Student: Which surface of the target does this minibinder cover?

Tutor: A broad face made mostly of β-strands, where glycines lie among hydrophobic and polar side chains. The target is a Clostridium protein annotated as a phosphatidylinositol kinase, possibly just one domain of it. All structures and outcomes here are computed, not measured.

Student: The target sequence is: MSNFDFKNLKGANLKITKSEQTEEQHTHGGSYDGDLKDGKKNGFGIFTYSNGTRYIGYWKDNKFHGEGTLAYTNGELYQGSWVEDEMNGYGIYSWPDGERYVGEWKDGSKTGNGIYIWDNGDQFMGFWKEDNREGDGIMIYSDGEKIIGTWENDEFVKKLF

The starting binder, with 64 residues, is: MSRRDDDDDDEEREFIERLRRNLKETLDELLRQRDTFRRRQREFGLGFDDDLYKALLSIDLDSL

The two are predicted to dock like this:
């Protein structure tokens, strides 16, 4: 019981994704090296923002679309699928301290099946909705202990097994 | 002891197998996308960063 409660509390803190942290994508100029169609970014290209943030990947009508990597100057990084400038589909997001999310995305939010890895090696594997752990999943602690349960709005609700 | 019986063990095993299968589909797709994208980066004259690829390979679904 005590170990169960202690480990569940540790797993509650998640890092904020890029969609809540940046305005540079929408407000700053930069340089583009890549394919164009009718004067718009289309196809494969590299956009370097004035602050040094960099997108390498595919474009459709001036928007991130398809496979691409967005690398921020603070060390955050997304590599995966994009639709209309939003992370959408399968992708990996990494933070400079080693935390990572590996899984599905919809409209800039962690969604569907995904794995979150904390810098100490703890992991959550399970279902996501709008950036929150939601539904069934498993916490795997770095000491090997595992808790199978249900989450709602990022909070542990109950143990299943 | 009294909370686990053969039915609970079977249900837990089925849960783990379903979770493993779903996550493996996700990891396999990410690996395919990564390989394709690395090739395109190289064709455009760019290097590549293997840190995210190594992160994918470090995930051990078989240990669930």
């Amino acid at each position: 019981m005590s170990n169960f409660d202690f480990k569940n509390l540790k797993g509650a803190n998640l890092k904020i994704t890029k969609s809540e942290q940046t305005e540079e994508q929408h407000t700053h100029g930069g340089s583009y090296d890549g394919d164009l169609k009718d004067g718009k970014k289309n196809g494969f290209g590299i956009f370097t923002y004035s602050n040094g943030t960099r997108y390498i990947g595919y474009w459709k009508d001036n928007k991130f679309h398809g496979e691409g990597t967005l690398a921020y100057t603070n060390g955050e990084l997304y590599q995966g699928s994009w639709v209309e400038d939003e992370m959408n589909g399968y992708g990996i997001y990494s933070w400079p301290d080693g935390e990572r999310y590996v899984g599905e995305w919809k409209d800039g939010s962690k969604t569907g099946n995904g794995i979150y890895i904390w810098d100490n090696g703890d992991q959550f594997m399970g279902f996501w909705k709008e950036d929150n752990r939601e539904g069934d999943g498993i916490m795997i602690y770095s000491d090997g202990e595992k808790i199978i349960g249900t989450w709602e709005n990022d909070e542990f609700v109950k143990k299943l097994f | 002891m009294s909370r686990r019986d053969d039915d609970d063990d079977d249900e837990e095993r089925e849960f783990i197998e379903r979770l493993r299968r779903n996550l493996k589909e996700t990891l396999d797709e990410l690996l395919r996308q990564r390989d394709t994208f690395r090739r395109r980066q190289r064709e455009f004259g760019l290097g590549f960063d293997d840190d995210l690829y190594k992160a994918l390979l470090s995930i051990d679904l078989d240990s669930l």

How does it sit?

Tutor: Its long first helix runs across the strands, from the target's F161 past M125 and Y90 to I46. A second helix and the tail cover the target's I92, R100 and I115. Each variant is compared with the template, the best design so far. Substitutions are always in the binder, and the residues they touch are the target's.

Student: Take T26Q with L61V. T26 rests against the target's Y90 and G103, and L61 against M125.

Tutor: Computed binding goes down sharply. Q26 keeps Y90 and hydrogen-bonds to E104 but leaves G103, while V61 has no lasting contact. Losing close nonpolar packing probably costs more than the hydrogen bond returns, though either substitution could be responsible.

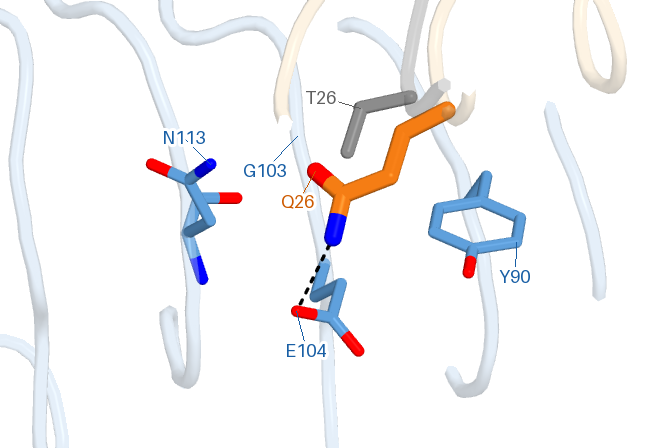
T26Q beside the target's Y90, G103, E104 and N113, with the old side chain gray, the new one orange and target residues blue. Dashes in these pictures mark polar contacts in a single prediction; the text follows the consensus of the predictions, so the two can differ.

Student: What about T36R and A55F? T36 makes no consistent contact, and A55, in the second helix, touches R100.

Tutor: This variant outperforms in silico and becomes the template. F55 spreads over R100, V102 and I117, while R36 only grazes E67. The binder's R40 also gains a salt bridge to the target's D35. The ring plausibly covers hydrophobic surface that alanine cannot reach, but its share of the gain isn't isolated.

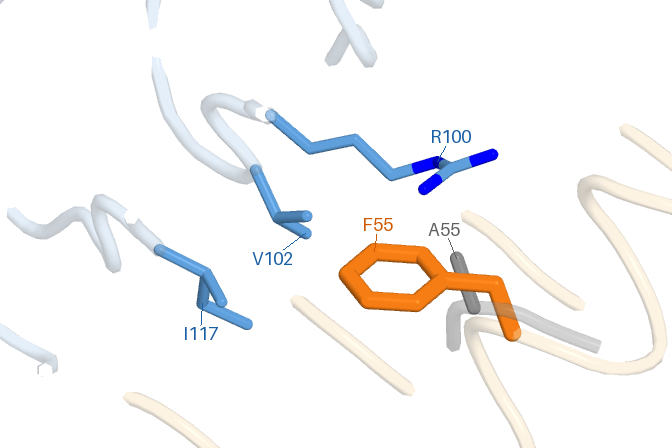
A55F with the target's R100, V102 and I117.

Student: And I16L with N22Y? I16 lies against I148, and N22 against N113.

Tutor: Predicted binding is essentially unchanged, so the template stays. L16 keeps I148, and Y22 adds F127 to its N113 contact. Touching more of the target brings no evident benefit here.

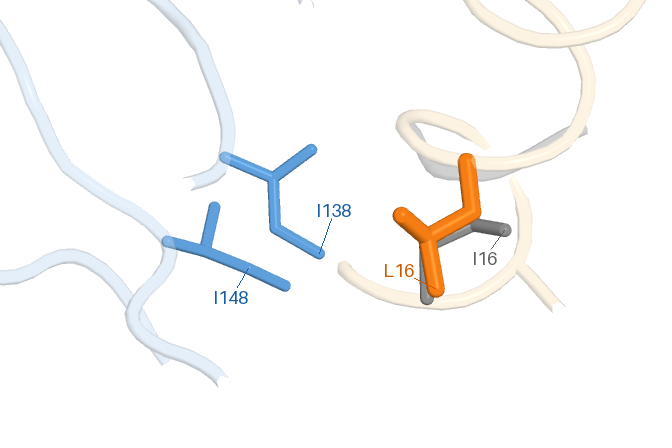
I16L near the target's I138 and I148.

Student: L23 nestles among N113, G114, I115 and M125, and R36 is just within reach of E67. What do L23G and R36L do?

Tutor: The modelled interface deteriorates badly. G23 merely brushes M125, and L36 loses touch with the target. Glycine removes a well-packed side chain and tends to destabilize helices, making it the likelier cause, although losing the arginine may contribute.

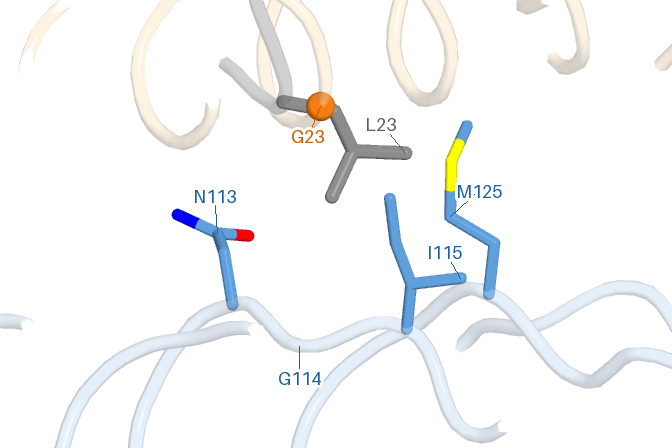
L23G with the target's N113, G114, I115 and M125.

Student: Consider R34K and F44Y. R34 hydrogen-bonds to Q79, and the binder's F44 covers the target's D33, G34, F44 and I46.

Tutor: That variant ranks lower. K34 hardly reaches Q79, Y44 retains only the target's F44, and the salt bridge from the binder's R40 to D35 disappears. These losses may add up, but none can be singled out.

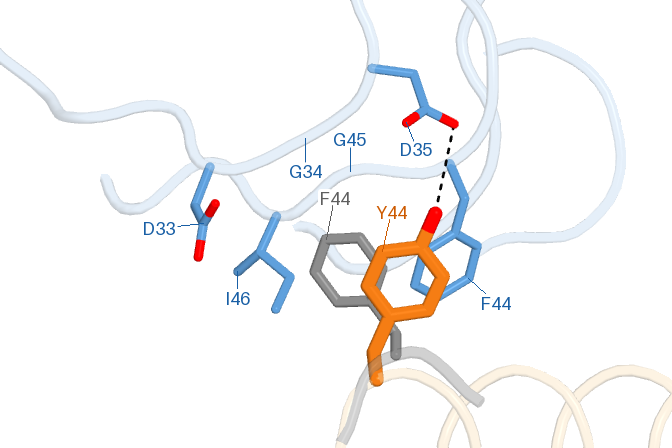
F44Y with the target's D33, G34, D35, F44 and I46.

Student: How about L30F with L46K? L30 sits on Y90, G91 and I92, and the binder's loop residue L46 meets the target's I46.

Tutor: Predicted binding is greatly reduced. Both new residues keep the same partners, so their contacts don't explain it. Elsewhere, the binder's R34 and R40 lose their bonds to Q79 and D35. A charge beside the hydrophobic I46, or a shift around the new ring, might be involved.

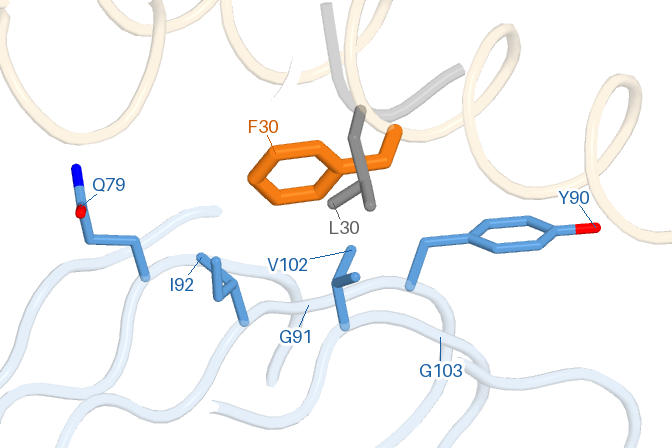
L30F with the target's Q79, Y90, G91, I92 and V102.

Student: Q33M comes with F44R. The binder's Q33 touches E67 and hydrogen-bonds to S81, while its F44 covers the patch around the target's G34 and F44.

Tutor: Computed binding holds about level, and neither is kept. M33 gives up the S81 bond and lies against E67 and G80. R44 leans on the target's F44 and hydrogen-bonds to its backbone, perhaps offsetting the lost packing. A ring seems dispensable here, at least in this pairing.

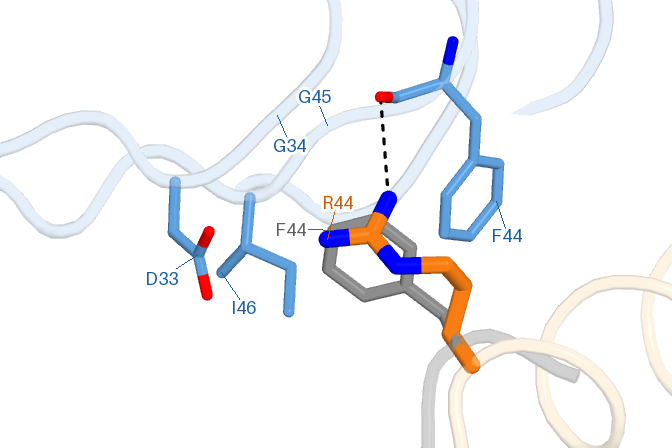
F44R with the target's D33, G34, F44, G45 and I46.

Student: What of T26V and L56V? T26 contacts Y90 and G103, and L56 contacts I92.

Tutor: The modelled interface improves, and both valines enter the template with those same partners. Valine resembles threonine in shape but has a methyl in place of the hydroxyl, which may suit the tyrosine ring and bare glycine surface. The binder's Q41 also gains contacts with the target's F44 and I56, so the credit is uncertain.

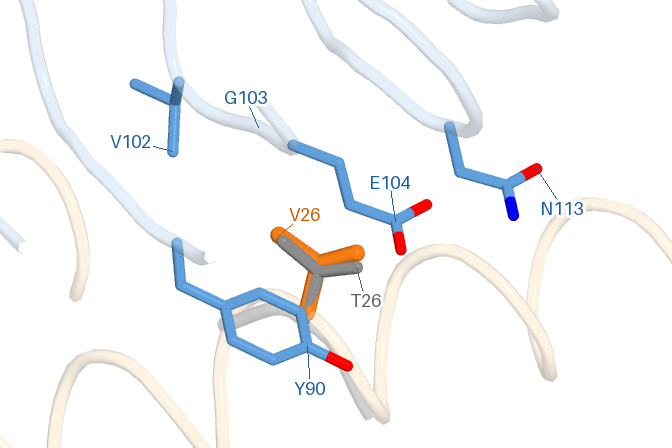
T26V with the target's Y90, V102, G103, E104 and N113.

Student: Now L19M and E29D. L19 presses on M125 and I138, and E29 on Y90.

Tutor: The pair underperforms in silico. M19 additionally reaches G126, F127 and D136, and D29 still touches Y90, but the binder's L23 loses N113 and its L61 loses M125. Methionine may disturb its neighbours, or aspartate, a poorer helix former than glutamate, may weaken the helix.

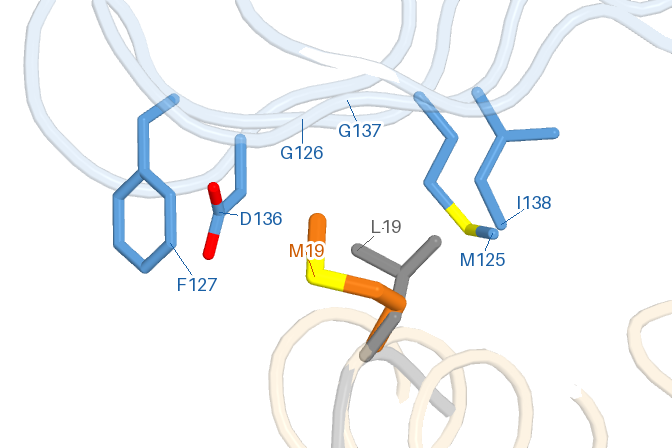
L19M with the target's M125, G126, F127, D136 and I138.

Student: And V26L with L27M? V26 lies on Y90 and G103, while L27 only skims V102 and I115.

Tutor: The ranking hardly moves, and the template stands. L26 keeps both partners, and M27 just skims I115. Position 26 apparently accepts a somewhat larger aliphatic side chain.

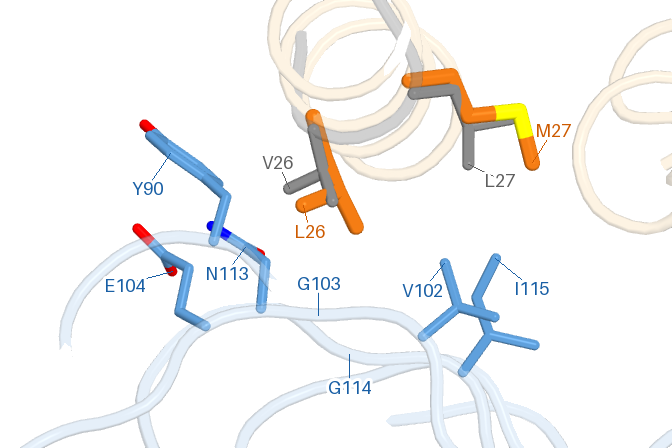
V26L and L27M with the target's Y90, V102, G103 and I115.

Student: What happens with D8A and F48Y? D8 makes glancing contact with F161, as does the loop residue F48 with Q79.

Tutor: Predicted binding stays much the same, so neither is adopted. A8 remains marginal, and Y48 makes no stable contact. Both positions probably lie too far out to matter much.

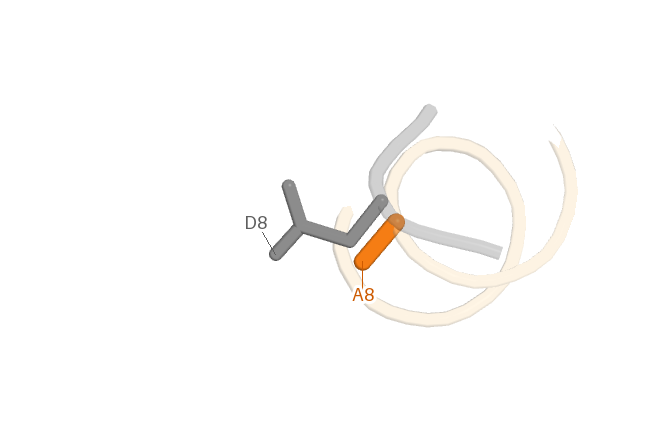
D8A, with no target residue close enough to be drawn.

Student: Take L27Y with F37W. L27 is at the edge of V102 and I115, and F37 lies over the target's F44, G57, E67 and G68.

Tutor: Computed binding goes down. Y27 settles on I115 and W37 adds the target's I56, yet the binder's I16 loses I148 and its R40 loses the D35 salt bridge. The bulkier side chains may nudge the long helix out of position.

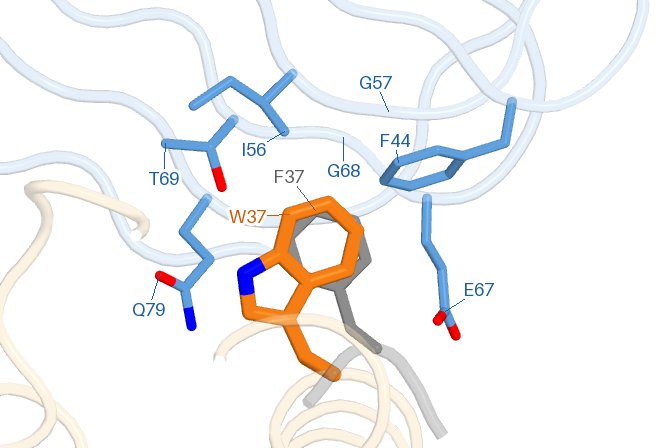
F37W with the target's F44, I56, G57, E67 and G68.

Student: What about L30D and L61I? L30 covers Y90, G91 and I92, and L61 touches M125.

Tutor: This one ranks far lower. I61 keeps M125, while D30 leaves Y90 and G91 and sits against I92 and V102. Taking a carboxylate out of water and placing it against hydrocarbon is costly, so I suspect mainly the aspartate.

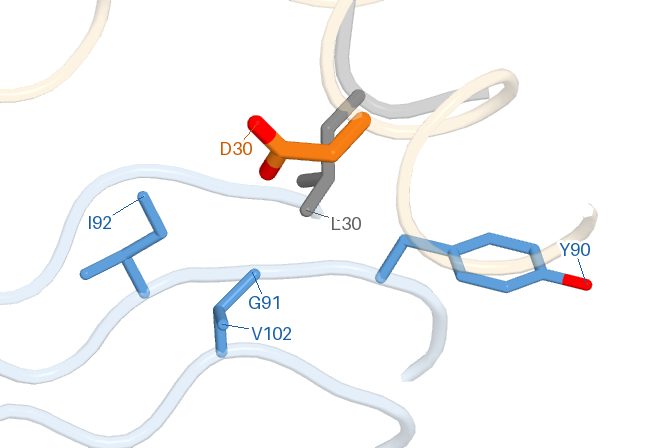
L30D with the target's Y90, G91, I92 and V102.

Student: F15 touches D136, G137, I148 and F161, and F48 grazes Q79. How do F15L and F48R fare?

Tutor: They perform about like the template in silico, and it stays. L15 keeps only D136 and I148, and R48 has no regular partner. A new salt bridge from the binder's R18 to D136 may make up for the smaller side chain.

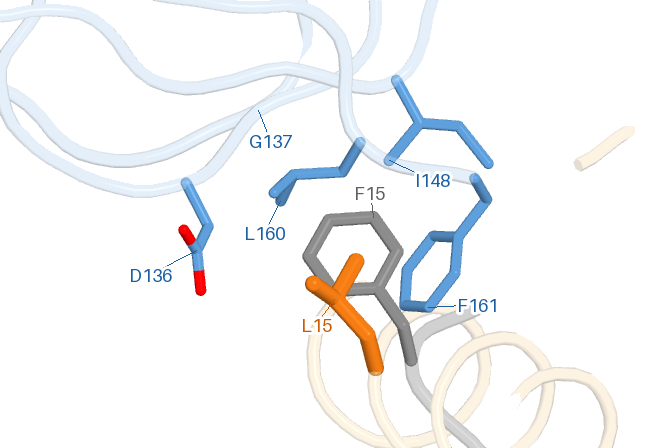
F15L with the target's D136, G137, I148, L160 and F161.

Student: And E11Y with E29L? E11 rests on F161, and E29 on Y90.

Tutor: Predicted binding is reduced. Both replacements keep their aromatic partners, so the direct contacts offer little explanation. The binder's R36 loses a salt bridge with E67, which may matter. Swapping acids for hydrophobic residues beside a ring is evidently no sure gain.

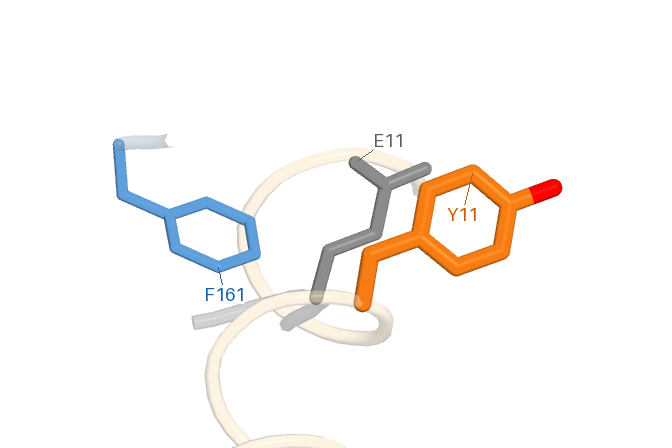
E11Y beside the target's F161.

Student: Consider L30Y with F48H. Again, L30 sits on Y90, G91 and I92, and F48 scarcely meets Q79.

Tutor: The modelled interface is about as good as before, and the template is retained. Y30 keeps G91 and I92 and hydrogen-bonds to Q79, while H48 makes no lasting contact. So a ring can fit at 30. The hydroxyl may help, or the earlier L30F variant may have suffered mostly from L46K.

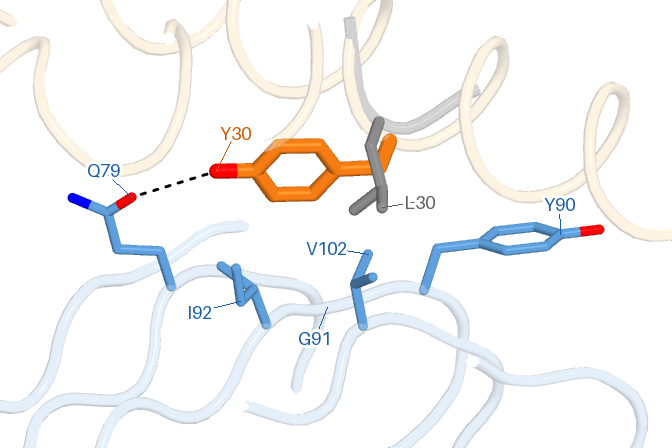
L30Y with the target's Q79, Y90, G91, I92 and V102.

Student: What do F37M and L52N do? F37 covers the target's F44, G57, E67 and G68. L52, in the second helix, touches L77, I92, S94 and R100.

Tutor: Computed binding goes up, making this the new template. M37 keeps just E67 and G68. N52 still touches I92 and hydrogen-bonds to Q79, S94 and R100, and the backbone of the binder's D49 also bonds to Q79. An amide, both donor and acceptor, probably suits this polar cluster better than leucine, though methionine may contribute too.

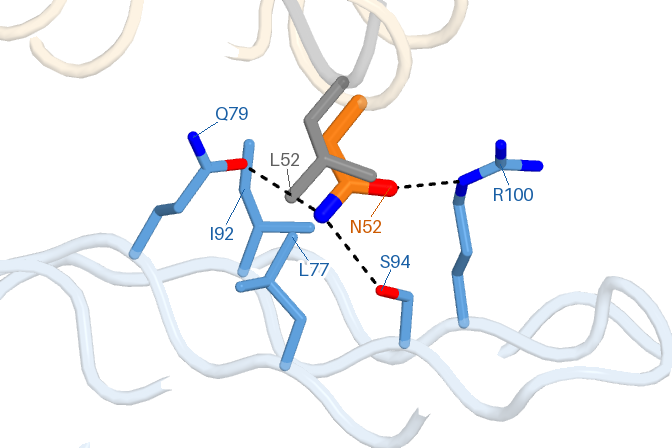
L52N with the target's L77, Q79, I92, S94 and R100.

Student: And L19I with N22A? L19 contacts M125 and I138, and N22 contacts N113.

Tutor: Predicted binding is effectively unchanged, and neither is carried forward. I19 trades M125 for G137 while keeping I138, and A22 only brushes N113. Position 22 seems permissive, since tyrosine also appears there in a neutral variant.

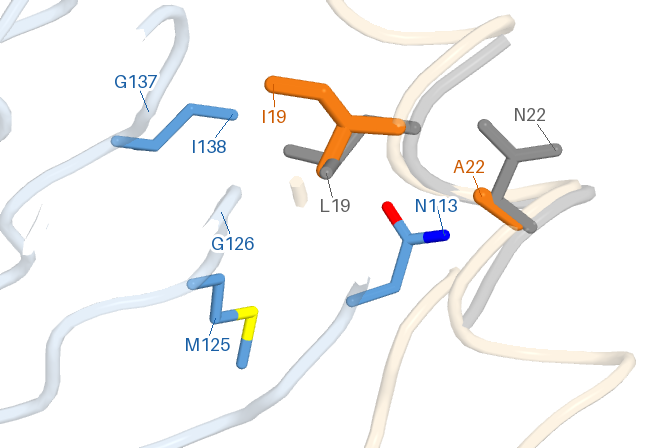
L19I and N22A with the target's N113, M125, G137 and I138.

Student: Which design comes out best overall?

Tutor: The one carrying T26V, T36R, F37M, L52N, A55F and L56V. It ranks far higher than the start, and its interface is predicted with confidence. Its sequence is: MSRRDDDDDDEEREFIERLRRNLKEVLDELLRQRDRMRRRQREFGLGFDDDNYKFVLSIDLDSL

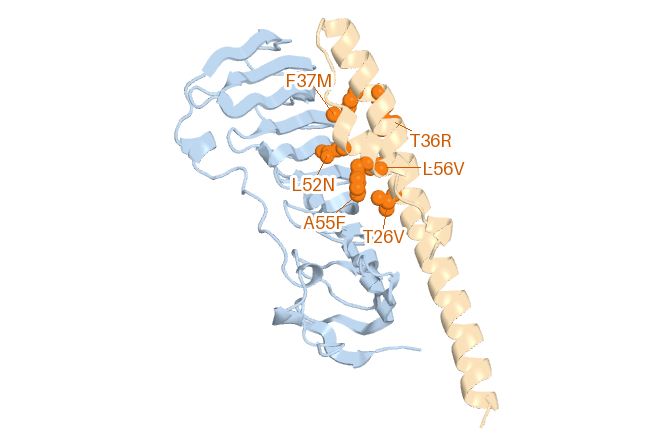
The final complex, with the target pale blue, the binder pale orange and side chains that differ from the start as orange spheres.

Student: So what does this target want from a binder?

Tutor: The predictions favor a nonpolar stripe along the long helix: binder L19 on the target's M125 and I138, L23 on G114 and I115, V26 on Y90 and G103, and L30 on G91 and I92. Further along, they favor M37 over G68, with R36 pairing with the target's E67. In the second helix, they favor N52 bonding to the target's Q79, S94 and R100, an aromatic F55 on R100 and I117, and a compact V56 on I92 and V102. In the tail, L61 covers the target's M125.

Binder positions 8, 22 and 48 look tolerant. The predictions most strongly disfavor variants with glycine at 23, aspartate at 30, glutamine at 26 alongside valine at 61, or phenylalanine at 30 alongside lysine at 46. They also lean against extra bulk at 27 and 37 together, and against replacing E29. Because substitutions come in pairs, each single-position preference is an inference. Overall, matching the local chemistry appears to matter more than touching more of the target.